# Substitutions in an antibody Fv against ribosomal protein bS6

The binder covers a surface of Campylobacter jejuni small ribosomal subunit protein bS6 built mainly from β-strands, with an adjoining loop and helix. Hydrophobic side chains share this surface with charged ones, most of them basic.

Target sequence: MKHYEVLFILKPTLTEEEVNTKLEFVKEVLTKNSAEIETVVPMGTRKLAYKIKKYERGTYFVIYFKAPTNLIAELERVLRITEEVIRFLIVKYENKKEIAAWEKLSHGIKQSKKEIKPLDAPEIQ

Starting Fv: VH: QVQLVQSGAEVKKPGASVKVSCKAFGYYIRYSTIHWVRQAPGQGLEWVGWILVIFGDTKYAQKFQGRVTMTRDTSISTAYMELSRLRSDDTAVYYCARSGLTPDTNALDVWGQGTMVTVSS VL: DIQMTQSPSSVSASVGDRVTIACRASQDISNDLNWYQQRPGKAPQLLIYAADNLESGVPSRFSGSGSGTDFTLTINSLQPEDFATYYCQQDYDHRFTFGGGTKLEIK

The predicted pose of the binder on its target:
Amino acid sequence: MKHYEVLFILKPTLTEEEVNTKLEFVKEVLTKNSAEIETVVPMGTRKLAYKIKKYERGTYFVIYFKAPTNLIAELERVLRITEEVIRFLIVKYENKKEIAAWEKLSHGIKQSKKEIKPLDAPEIQ
Amino acid sequence: QVQLVQSGAEVKKPGASVKVSCKAFGYYIRYSTIHWVRQAPGQGLEWVGWILVIFGDTKYAQKFQGRVTMTRDTSISTAYMELSRLRSDDTAVYYCARSGLTPDTNALDVWGQGTMVTVSS
Amino acid sequence: DIQMTQSPSSVSASVGDRVTIACRASQDISNDLNWYQQRPGKAPQLLIYAADNLESGVPSRFSGSGSGTDFTLTINSLQPEDFATYYCQQDYDHRFTFGGGTKLEIK
């Protein structure tokens, strides 16, 4: 079991119900292939730094999970063929320093009460 | 509070390279785009480029293509700008600034303190 | 690249005055125009984003207007701390550009 993160961006034109359906679809791909989901981080709909497939906005999700390495090829293939997903990235966390960062990110570390801009990245947890 | 803290001043000779760091505090840098903006003494602001931290995508101003490289290390919440083949007219204060965390804009809402880079013979 | 032209390049004014600074884009940039303040020896600070939205903590005497190619920053009732250089900047294109700046000096 290795430590992973998947970020994926959905079309901004989806309804809330369609977004939830697609999120649950991705979660099911993970769990039916022996992944252990640690945290799901909704990041909201955001203006993109540049257009992706003609869209200027996208709805972001990050999932932190542990999985056997052979799941990753299946996850990549599924995300690539899913029309509603306009971009994705899968990150593997391997050494002790990286795994410590993964633990910090996945557990919604409150950096401090000094995080006073609600427009920063979504709270984790 | 949210801060961007840059590495210290650098003095370089023509032809050398410089690498400036920008460390984020109070938020995770991976959720933002980091821009580099420079200002020569007595001059205005000049955009150098950006890195979309989570994906690693970059865009550079045309005049810096081939001489600038922007990178990041998200494990230490740090972005970098490296400028090579330095010339005396690269003498400037180099700022990092973030975008992408305010809805519906890419405005630069948080700036680093600046790093003076001096290029002299 | 999109050229941003600011005018005037400098202006002298007194505390309490109303000052208007113009910014013109070389093409239509919708409302993708931001304003920054830079005090001497300091990093720039965001004042206004998306043409007319005040950044948090910015006094209400600052306002922005315009769309397309012509944009204006207005400062009502100047205060001593407002004497600085002001820059416009477009984020319409993937390559950002700044205006040349407008230096606001105390009379």
């Amino acid at each position: 079991m290795k430590h992973y993160e998947v970020l994926f961006i959905l079309k901004p034109t989806l309804t809330e119900e369609e977004v939830n359906t697609k999120l649950e679809f991705v979660k099911e791909v993970l769990t039916k292939n022996s992944a252990e989901i640690e945290t799901v981080v909704p990041m909201g709909t955001r203006k993109l730094a540049y257009k992706i497939k003609k869209y200027e906005r996208g709805t972001y999700f990050v999932i932190y999970f542990k999985a056997p390495t052979n799941l990753i090829a299946e996850l990549e293939r599924v995300l690539r063929i899913t029309e509603e997903v306009i971009r994705f990235l899968i990150v593997k966390y391997e050494n002790k320093k990286e795994i410590a960062a993964w633990e910090k990110l996945s557990h919604g570390i409150k950096q401090s009460k000094k995080e006073i801009k609600p427009l920063d990245a979504p709270e984790i947890q | 509070q949210v801060q961007l803290v840059q590495s210290g001043a650098e003095v370089k000779k023509p032809g050398a390279s410089v690498k400036v760091s920008c460390k984020a505090f109070g938020y995770y840098i991976r959720y933002s785009t980091i821009h580099w903006v420079r200002q020569a003494p007595g001059q205005g602001l000049e955009w150098v480029g950006w890195i979309l931290v989570i994906f690693g995508d970059t865009k550079y101003a045309q005049k810096f293509q081939g001489r600038v490289t922007m990178t990041r290390d998200t494990s230490i919440s740090t972005a970098y700008m490296e400028l090579s083949r330095l010339r005396s007219d690269d003498t400037a204060v180099y700022y990092c600034a973030r975008s992408g965390l305010t809805p519906d804009t890419n405005a630069l809402d948080v700036w680093g303190q600046g790093t003076m880079v001096t290029v002299s013979s | 690249d999109i050229q941003m032209t600011q005018s005037p390049s400098s202006v002298s004014a007194s505390v309490g005055d109303r000052v208007t600074i113009a910014c013109r884009a070389s093409q239509d940039i919708s409302n993708d125009l931001n304003w920054y303040q830079q005090r001497p020896g300091k990093a720039p600070q965001l004042l206004i984003y998306a043409a007319d939205n005040l950044e948090s903590g910015v006094p209400s005497r600052f306002s922005g207007s315009g769309s397309g190619t012509d944009f204006t920053l207005t400062i009502n009732s100047l205060q001593p701390e407002d004497f600085a250089t002001y820059y416009c900047q477009q984020d319409y294109d993937h390559r950002f550009t700044f205006g040349g700046g407008t230096k606001l000096e105390i009379k």

Numbering is sequential along each chain. All structures and binding changes here come from computational assessment of predicted interfaces, not from measurement.

At the start, CDR-H1 meets target Glu5, Met43, Tyr93 and Leu105. CDR-H2 covers target Leu7, Ile9 and Leu89 and reaches Tyr50 and Arg87. CDR-H3 contacts target Leu48 and Arg57, while light-chain aspartates pair with target Lys47. Each trial modifies the best design so far, the incumbent, and is compared with it.

## Trial 1: heavy W50Y+D57Y+N106A

Heavy W50Y+D57Y+N106A is predicted to impair binding severely. In the incumbent, heavy Trp50 and Asp57 both contact target Tyr50, the aspartate forms a salt bridge with target Arg87, and heavy Asn106 hydrogen-bonds to the backbone of target Leu48. Losing the charge and the amide may be costly, but the variant cannot be placed reliably.

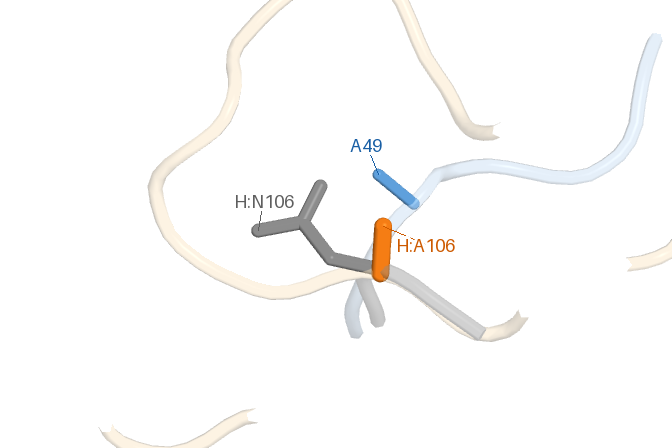
Heavy N106A near target Ala49, with the old binder laid onto the new pose (old side chain gray, new orange, target blue). In every panel, a dashed line is a polar contact in that particular model; the text follows the consensus of the predictions, so the two can differ.

## Trial 2: heavy I54R+F55Q+R98Y

With heavy I54R+F55Q+R98Y, predicted affinity is far lower. Heavy Ile54 and Phe55 originally cover the hydrophobic patch around target Leu7, which probably suits polar replacements poorly. Removing heavy Arg98 could relieve repulsion from target Lys117, but any benefit is hidden, and the new pose is uncertain.

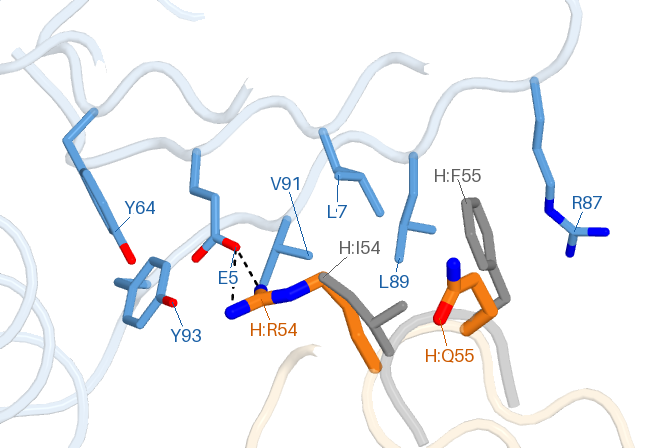
Heavy I54R+F55Q with target Leu7, Arg87 and Leu89.

## Trial 3: heavy L52N+G100V+N106H

The heavy L52N+G100V+N106H variant is expected to be a much weaker binder. Heavy Leu52 and Gly100 only graze the target, whereas heavy Asn106 bonds to its backbone. Valine may restrict the loop and histidine may disrupt that bond, though no dependable pose supports either inference.

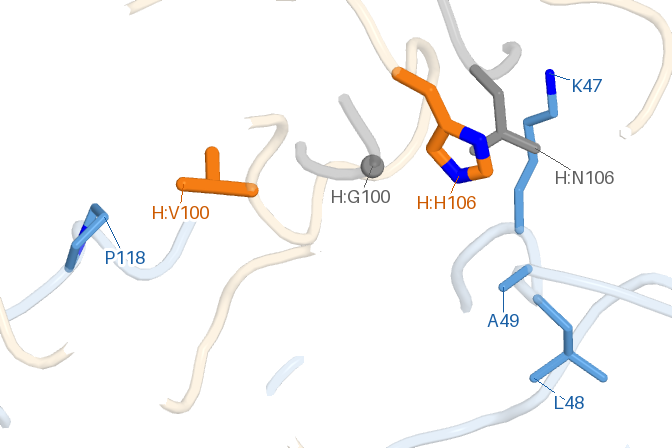
Heavy G100V+N106H with target Lys47, Leu48 and Ala49.

## Trial 4: heavy Y31I+D57N+L101H

Heavy Y31I+D57N+L101H is expected to reduce affinity. It removes the ring lying against target Met43 and the charge paired with target Arg87, and replaces a leucine that brushes target Arg46. Either of the first two losses could matter, but the new contacts are unresolved.

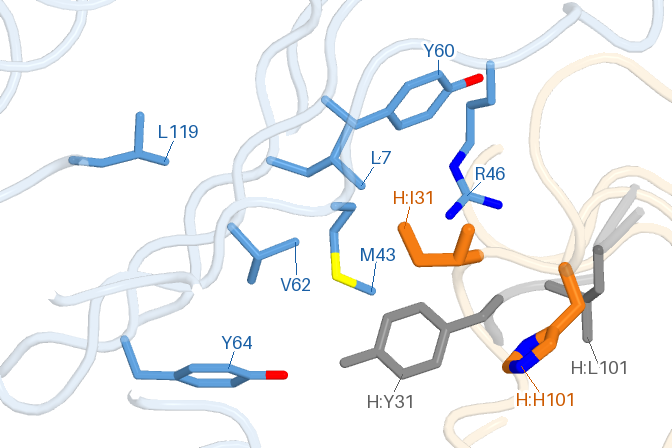
Heavy Y31I+L101H with target Met43, Arg46 and Val62.

## Trial 5: heavy D57E

Predicted binding is reduced by heavy D57E alone. Glutamate keeps the aspartate's interactions with target Tyr50 and Arg87, but is one methylene longer. The pose shifts, heavy Tyr28 leaves target Leu105, and the heavy N-terminus meets the target's C-terminus. The cost may lie in this rearrangement.

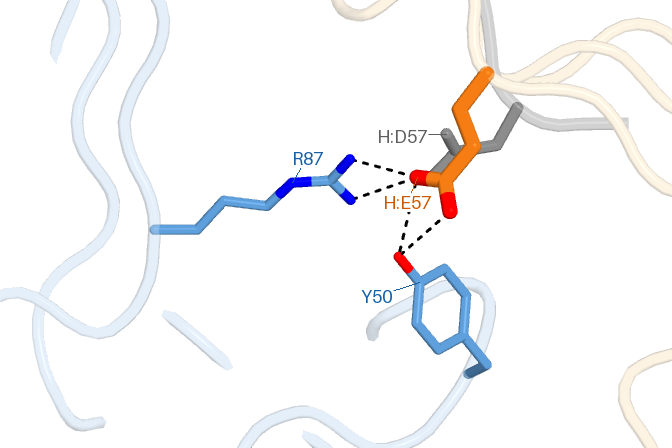
Heavy D57E with target Tyr50 and Arg87.

## Trial 6: heavy P103E

Heavy P103E leaves predicted binding essentially unchanged. Proline has no steady contact, while glutamate makes a backbone hydrogen bond to target Arg57 and rests against target Lys114. Heavy Asp104 loses its salt bridge to that same arginine, so gains and losses may cancel. The starting design remains the incumbent.

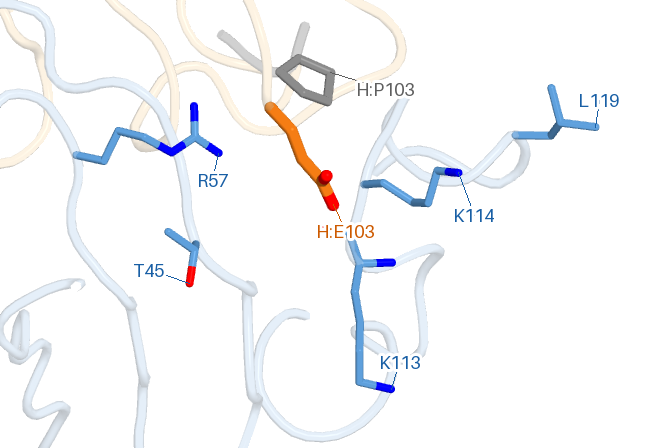
Heavy P103E with target Thr45, Arg57 and Lys114.

## Trial 7: heavy Y28W+R30Q+Y31M

Predicted affinity is much lower for heavy Y28W+R30Q+Y31M. The original tyrosines lie against target Leu105 and Met43, and heavy Arg30 bonds to target Glu5 and Tyr93. Neutral glutamine cannot keep the salt bridge, although without a trustworthy pose the blame cannot be divided.

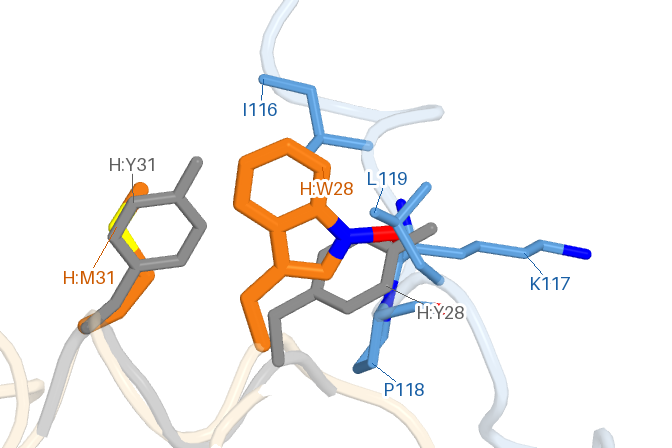
Heavy Y28W+Y31M with target Ile116 through Leu119, the old binder laid onto the new pose.

## Trial 8: heavy I54P+T102S+P103E

Heavy I54P+T102S+P103E is predicted to improve binding slightly, and becomes the incumbent. Heavy Pro54 preserves the nonpolar contact with target Leu7. Two previously unengaged heavy positions now reach the target: Ser102 grazes target Arg46 and Lys47, and the Glu103 backbone bonds to target Arg57.

In the shifted pose, heavy Arg30 settles against target Glu5 and Val91, and heavy Tyr31 against target Val62. This closer fit may explain the gain, which belongs to the combination.

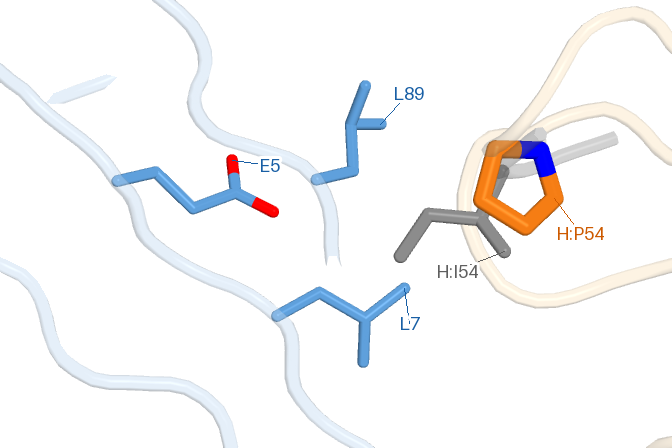
Heavy I54P with target Glu5, Leu7 and Leu89.

## Trial 9: heavy Y28D+E103P+T105H

Heavy Y28D+E103P+T105H is expected to give a weaker binder. Heavy Tyr28 lies against Lys104 and Leu105 of the target helix, which the small, charged aspartate hardly reaches. Heavy Pro103 keeps the backbone bond to target Arg57, and heavy position 105 stays marginal. The lost ring is a plausible cause, alongside heavy Tyr31 losing target Val62 and Tyr64.

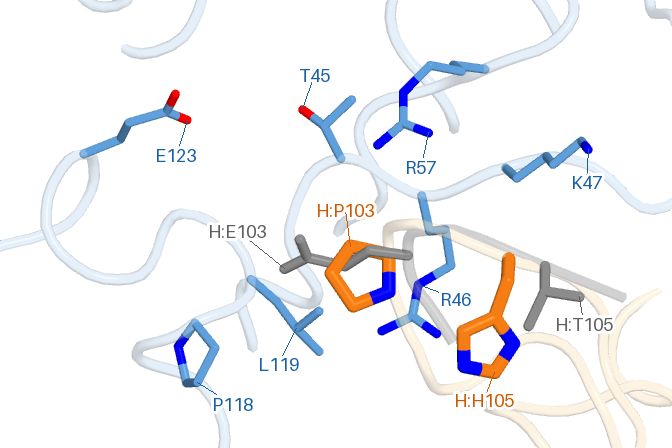
Heavy E103P+T105H with target Lys47, Arg57 and Leu119.

## Trial 10: heavy R30N+E103H+N106M

With heavy R30N+E103H+N106M, predicted binding is sharply reduced. Asparagine cannot replace the salt bridge to target Glu5, and methionine lacks the amide that bonds to target Leu48. Whether heavy His103 retains the backbone bond to target Arg57 is unclear, because the pose is unreliable.

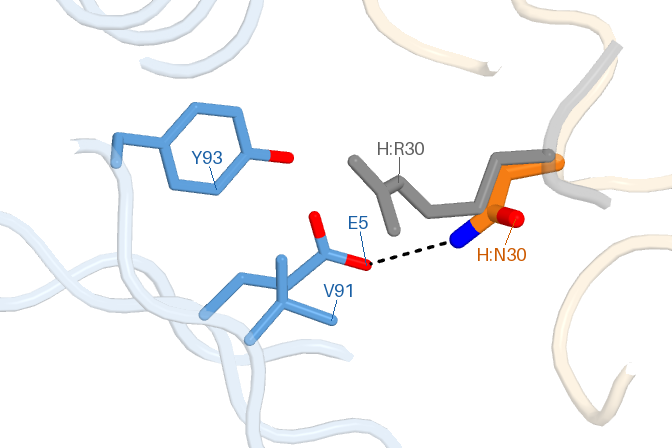
Heavy R30N with target Glu5, Val91 and Tyr93.

## Trial 11: heavy L52D+L101Q+S102N

Heavy L52D+L101Q+S102N has little effect on predicted affinity. Heavy positions 52 and 102 have little contact before or after. Heavy Gln101 gives up the leucine's backbone bond to target Arg46 and contact with target Glu115, and heavy Arg30 loses target Tyr93. New contacts with the target's C-terminal tail may compensate.

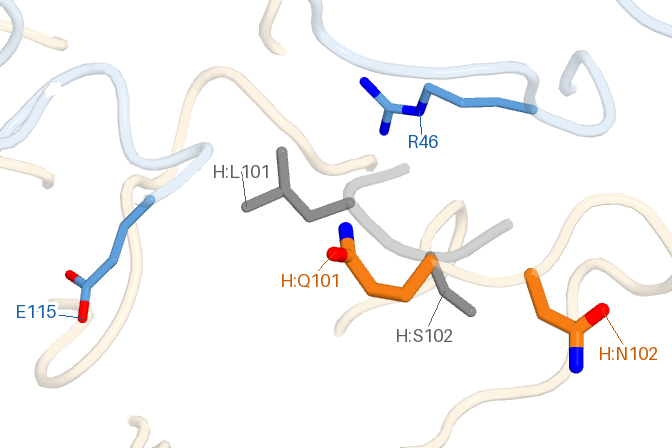
Heavy L101Q+S102N with target Arg46 and Glu115.

## Trial 12: heavy P54M+S102Q+D104Q

Predicted binding stays about level with heavy P54M+S102Q+D104Q. Methionine keeps the proline's contact with target Leu7 and extends to Leu89, suggesting that this site accepts various nonpolar shapes. Both glutamines, like the residues they replace, merely skim target Lys47.

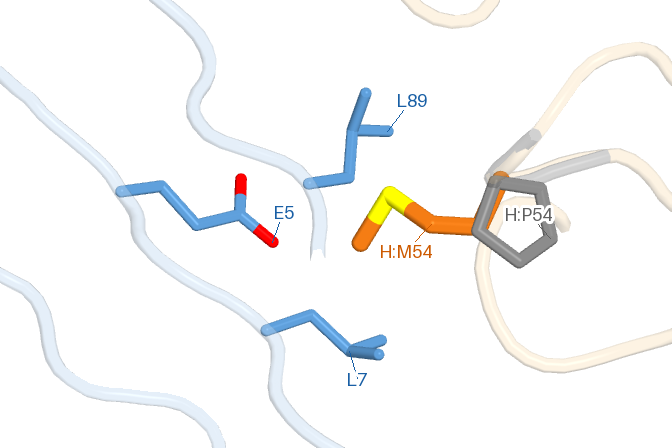
Heavy P54M with target Glu5, Leu7 and Leu89.

## Trial 13: heavy D57E+L101Q+E103P

Heavy D57E+L101Q+E103P is expected to bind about as well as the incumbent. Heavy Glu57 retains target Tyr50 and Arg87, and heavy Gln101 retains the backbone bond to target Arg46. Heavy Pro103 exchanges a backbone bond to target Arg57 for one to target Lys47, apparently an even trade.

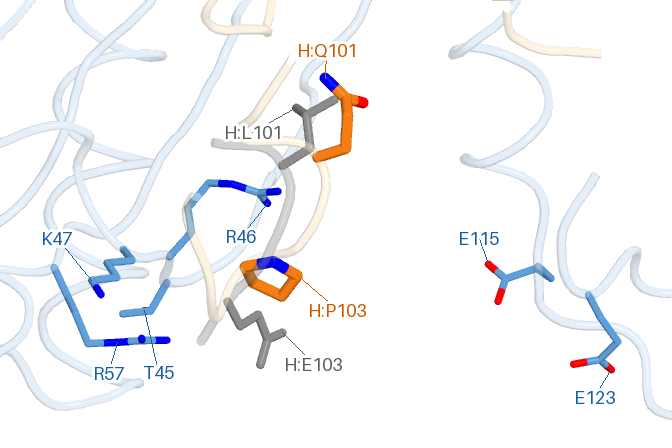
Heavy L101Q+E103P with target Arg46, Lys47 and Arg57.

## Trial 14: heavy G26H+F55W+L101K

For heavy G26H+F55W+L101K, predicted affinity barely moves. Tryptophan covers the same hydrophobic patch as phenylalanine and adds a hydrogen bond to the backbone of target Phe88. The other substitutions lose backbone bonds to target Gln111 and Arg46, possibly offsetting it.

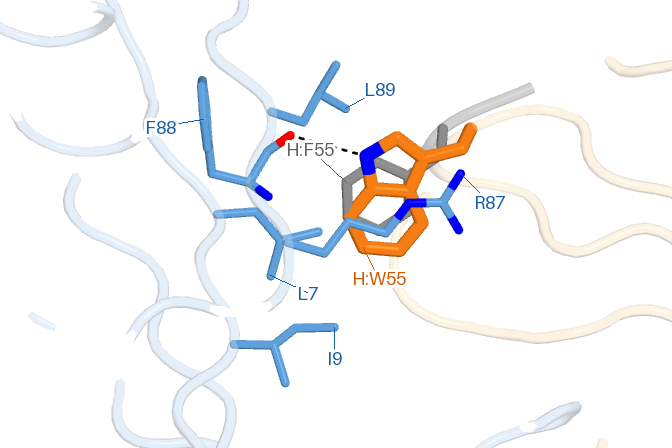
Heavy F55W with target Leu7, Ile9 and Arg87 through Leu89.

## Trial 15: heavy T105H

Heavy T105H makes no appreciable difference to predicted binding. Threonine only brushes target Lys47, and histidine finds no steady partner, as fits a peripheral position. The shifted pose adds contacts with the target's tail, without evident benefit.

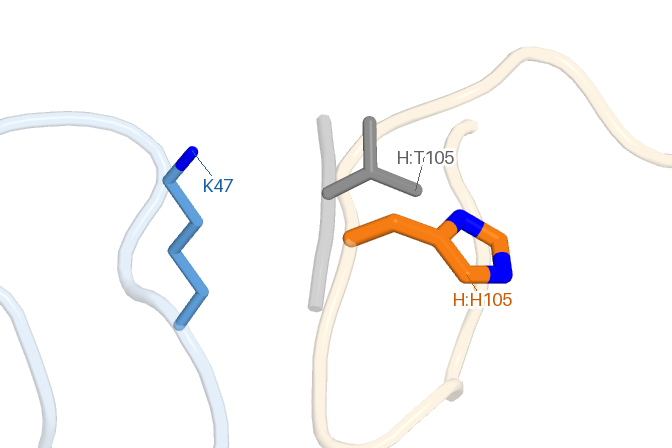
Heavy T105H with target Lys47.

## Trial 16: heavy W50E

Heavy W50E is predicted to impair binding. The broad indole rests against target Tyr50, which glutamate scarcely reaches. Heavy Asp57 also loses its hydrogen bond and packing with that tyrosine, suggesting that the tryptophan helps seat this target loop against CDR-H2.

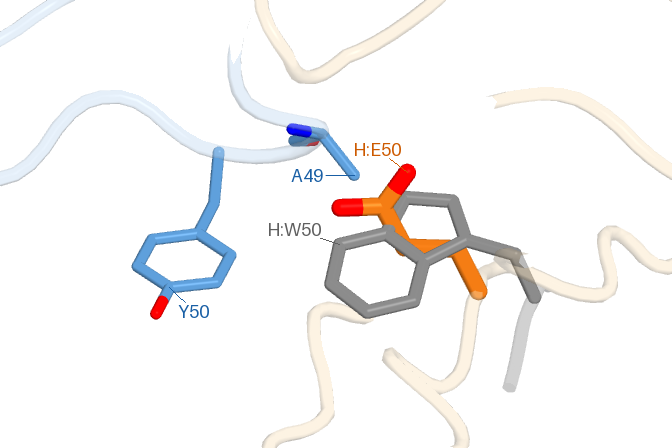
Heavy W50E with target Ala49 and Tyr50.

## Trial 17: heavy D57E+D104Y + light H94E

Heavy D57E+D104Y with light H94E is expected to enhance affinity greatly, and replaces the trial 8 design as incumbent. Local contacts change little: heavy Glu57 still engages target Tyr50 and Arg87, light Glu94 still lies against target Tyr50, and heavy Tyr104 only grazes target Lys47.

Elsewhere, heavy Ser102 gains a backbone-to-backbone bond with target Lys47, and heavy Glu103 meets target Thr45. An acid at light position 94 may also suit this basic surface, but the contacts do not fully explain so large a gain.

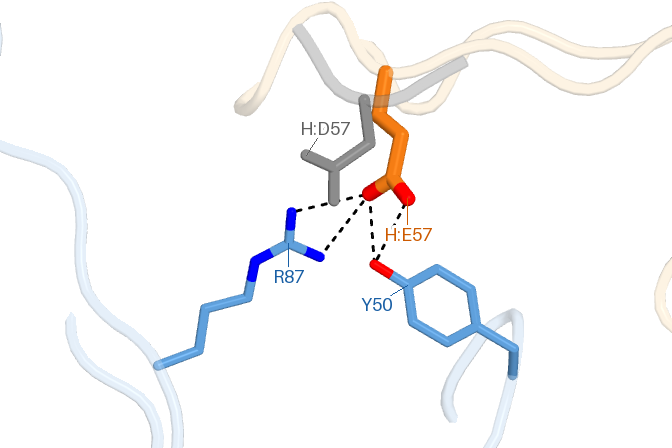
Heavy D57E with target Tyr50 and Arg87.

## Trial 18: heavy E57D+S102T + light E94H

Predicted affinity is far lower after heavy E57D+S102T with light E94H. Both heavy positions keep their interactions, whereas light His94 leaves target Tyr50 and only brushes target Ala49. This points toward light Glu94 without isolating it. Heavy Tyr104 is still present, so it appears insufficient to sustain the previous gain.

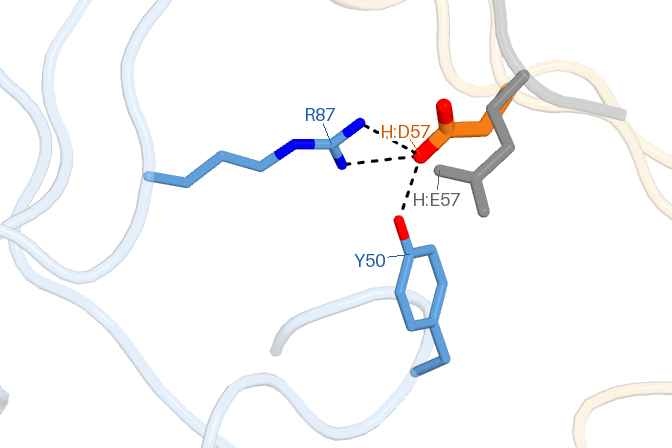
Heavy E57D with target Tyr50 and Arg87.

## Trial 19: heavy S32T

The heavy S32T variant is expected to be a stronger binder and becomes the incumbent. Neither serine nor threonine contacts the target steadily. However, neighbouring heavy Tyr31 now lies against target Glu5, and heavy Trp50 against target Ala49. The added methyl group probably acts indirectly, perhaps by adjusting the shape of CDR-H1.

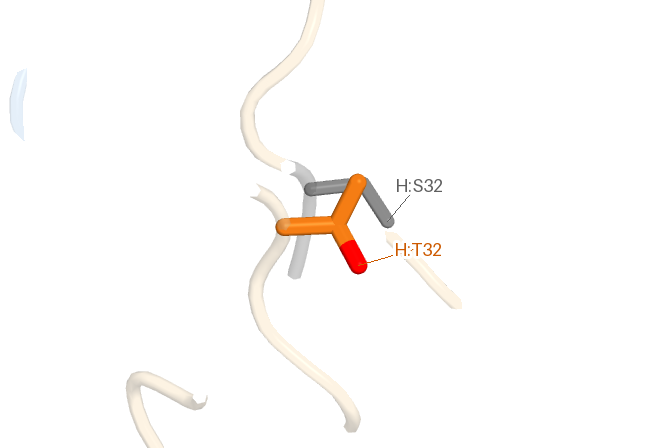
Heavy S32T, with no target residue close enough to be drawn.

## The design with heavy S32T+I54P+D57E+T102S+P103E+D104Y + light H94E

The best design carries the substitutions of trials 8, 17 and 19. Its interface is modelled with confidence, and its predicted affinity is far higher than that of the start.

Final Fv: VH: QVQLVQSGAEVKKPGASVKVSCKAFGYYIRYTTIHWVRQAPGQGLEWVGWILVPFGETKYAQKFQGRVTMTRDTSISTAYMELSRLRSDDTAVYYCARSGLSEYTNALDVWGQGTMVTVSS VL: DIQMTQSPSSVSASVGDRVTIACRASQDISNDLNWYQQRPGKAPQLLIYAADNLESGVPSRFSGSGSGTDFTLTINSLQPEDFATYYCQQDYDERFTFGGGTKLEIK

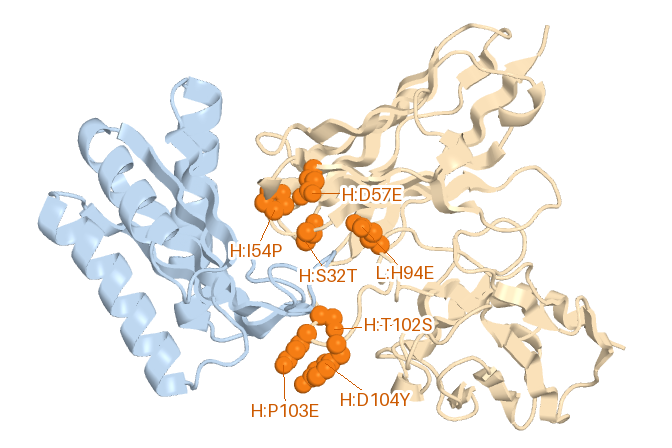
The whole final complex, with the target pale blue, the binder pale orange and side chains that differ from the start as orange spheres.

## What this target wants from a binder

The predictions favor nonpolar cover for target Leu7 and Leu89: proline or methionine at heavy 54, and an aromatic ring at heavy 55. Around target Tyr50 they favor heavy Trp50 and an acid at heavy 57 that pairs with target Arg87. Glutamate there is favored in combination with light Glu94 and heavy Tyr104, but not alone.

In CDR-H1, the preferred design keeps Tyr28 against the target helix, Arg30 paired with target Glu5, and Tyr31 over target Met43 and Val62, with heavy Thr32 helping indirectly. CDR-H3 uses its backbone to bond with target Arg46 and Lys47, which may explain its tolerance of several side chains at heavy 101 to 105. Heavy Asn106 offers an amide to target Leu48, while heavy Glu103 and light Asp32 complement target Arg57 and Lys47.

The predictions argue against polar residues over the hydrophobic patch, acids in place of the rings at heavy 28 and 50, and removal of heavy Arg30, heavy Asn106 or the charge at heavy 57. Of these cautions, only heavy W50E was tested alone; the rest are inferred from combinations.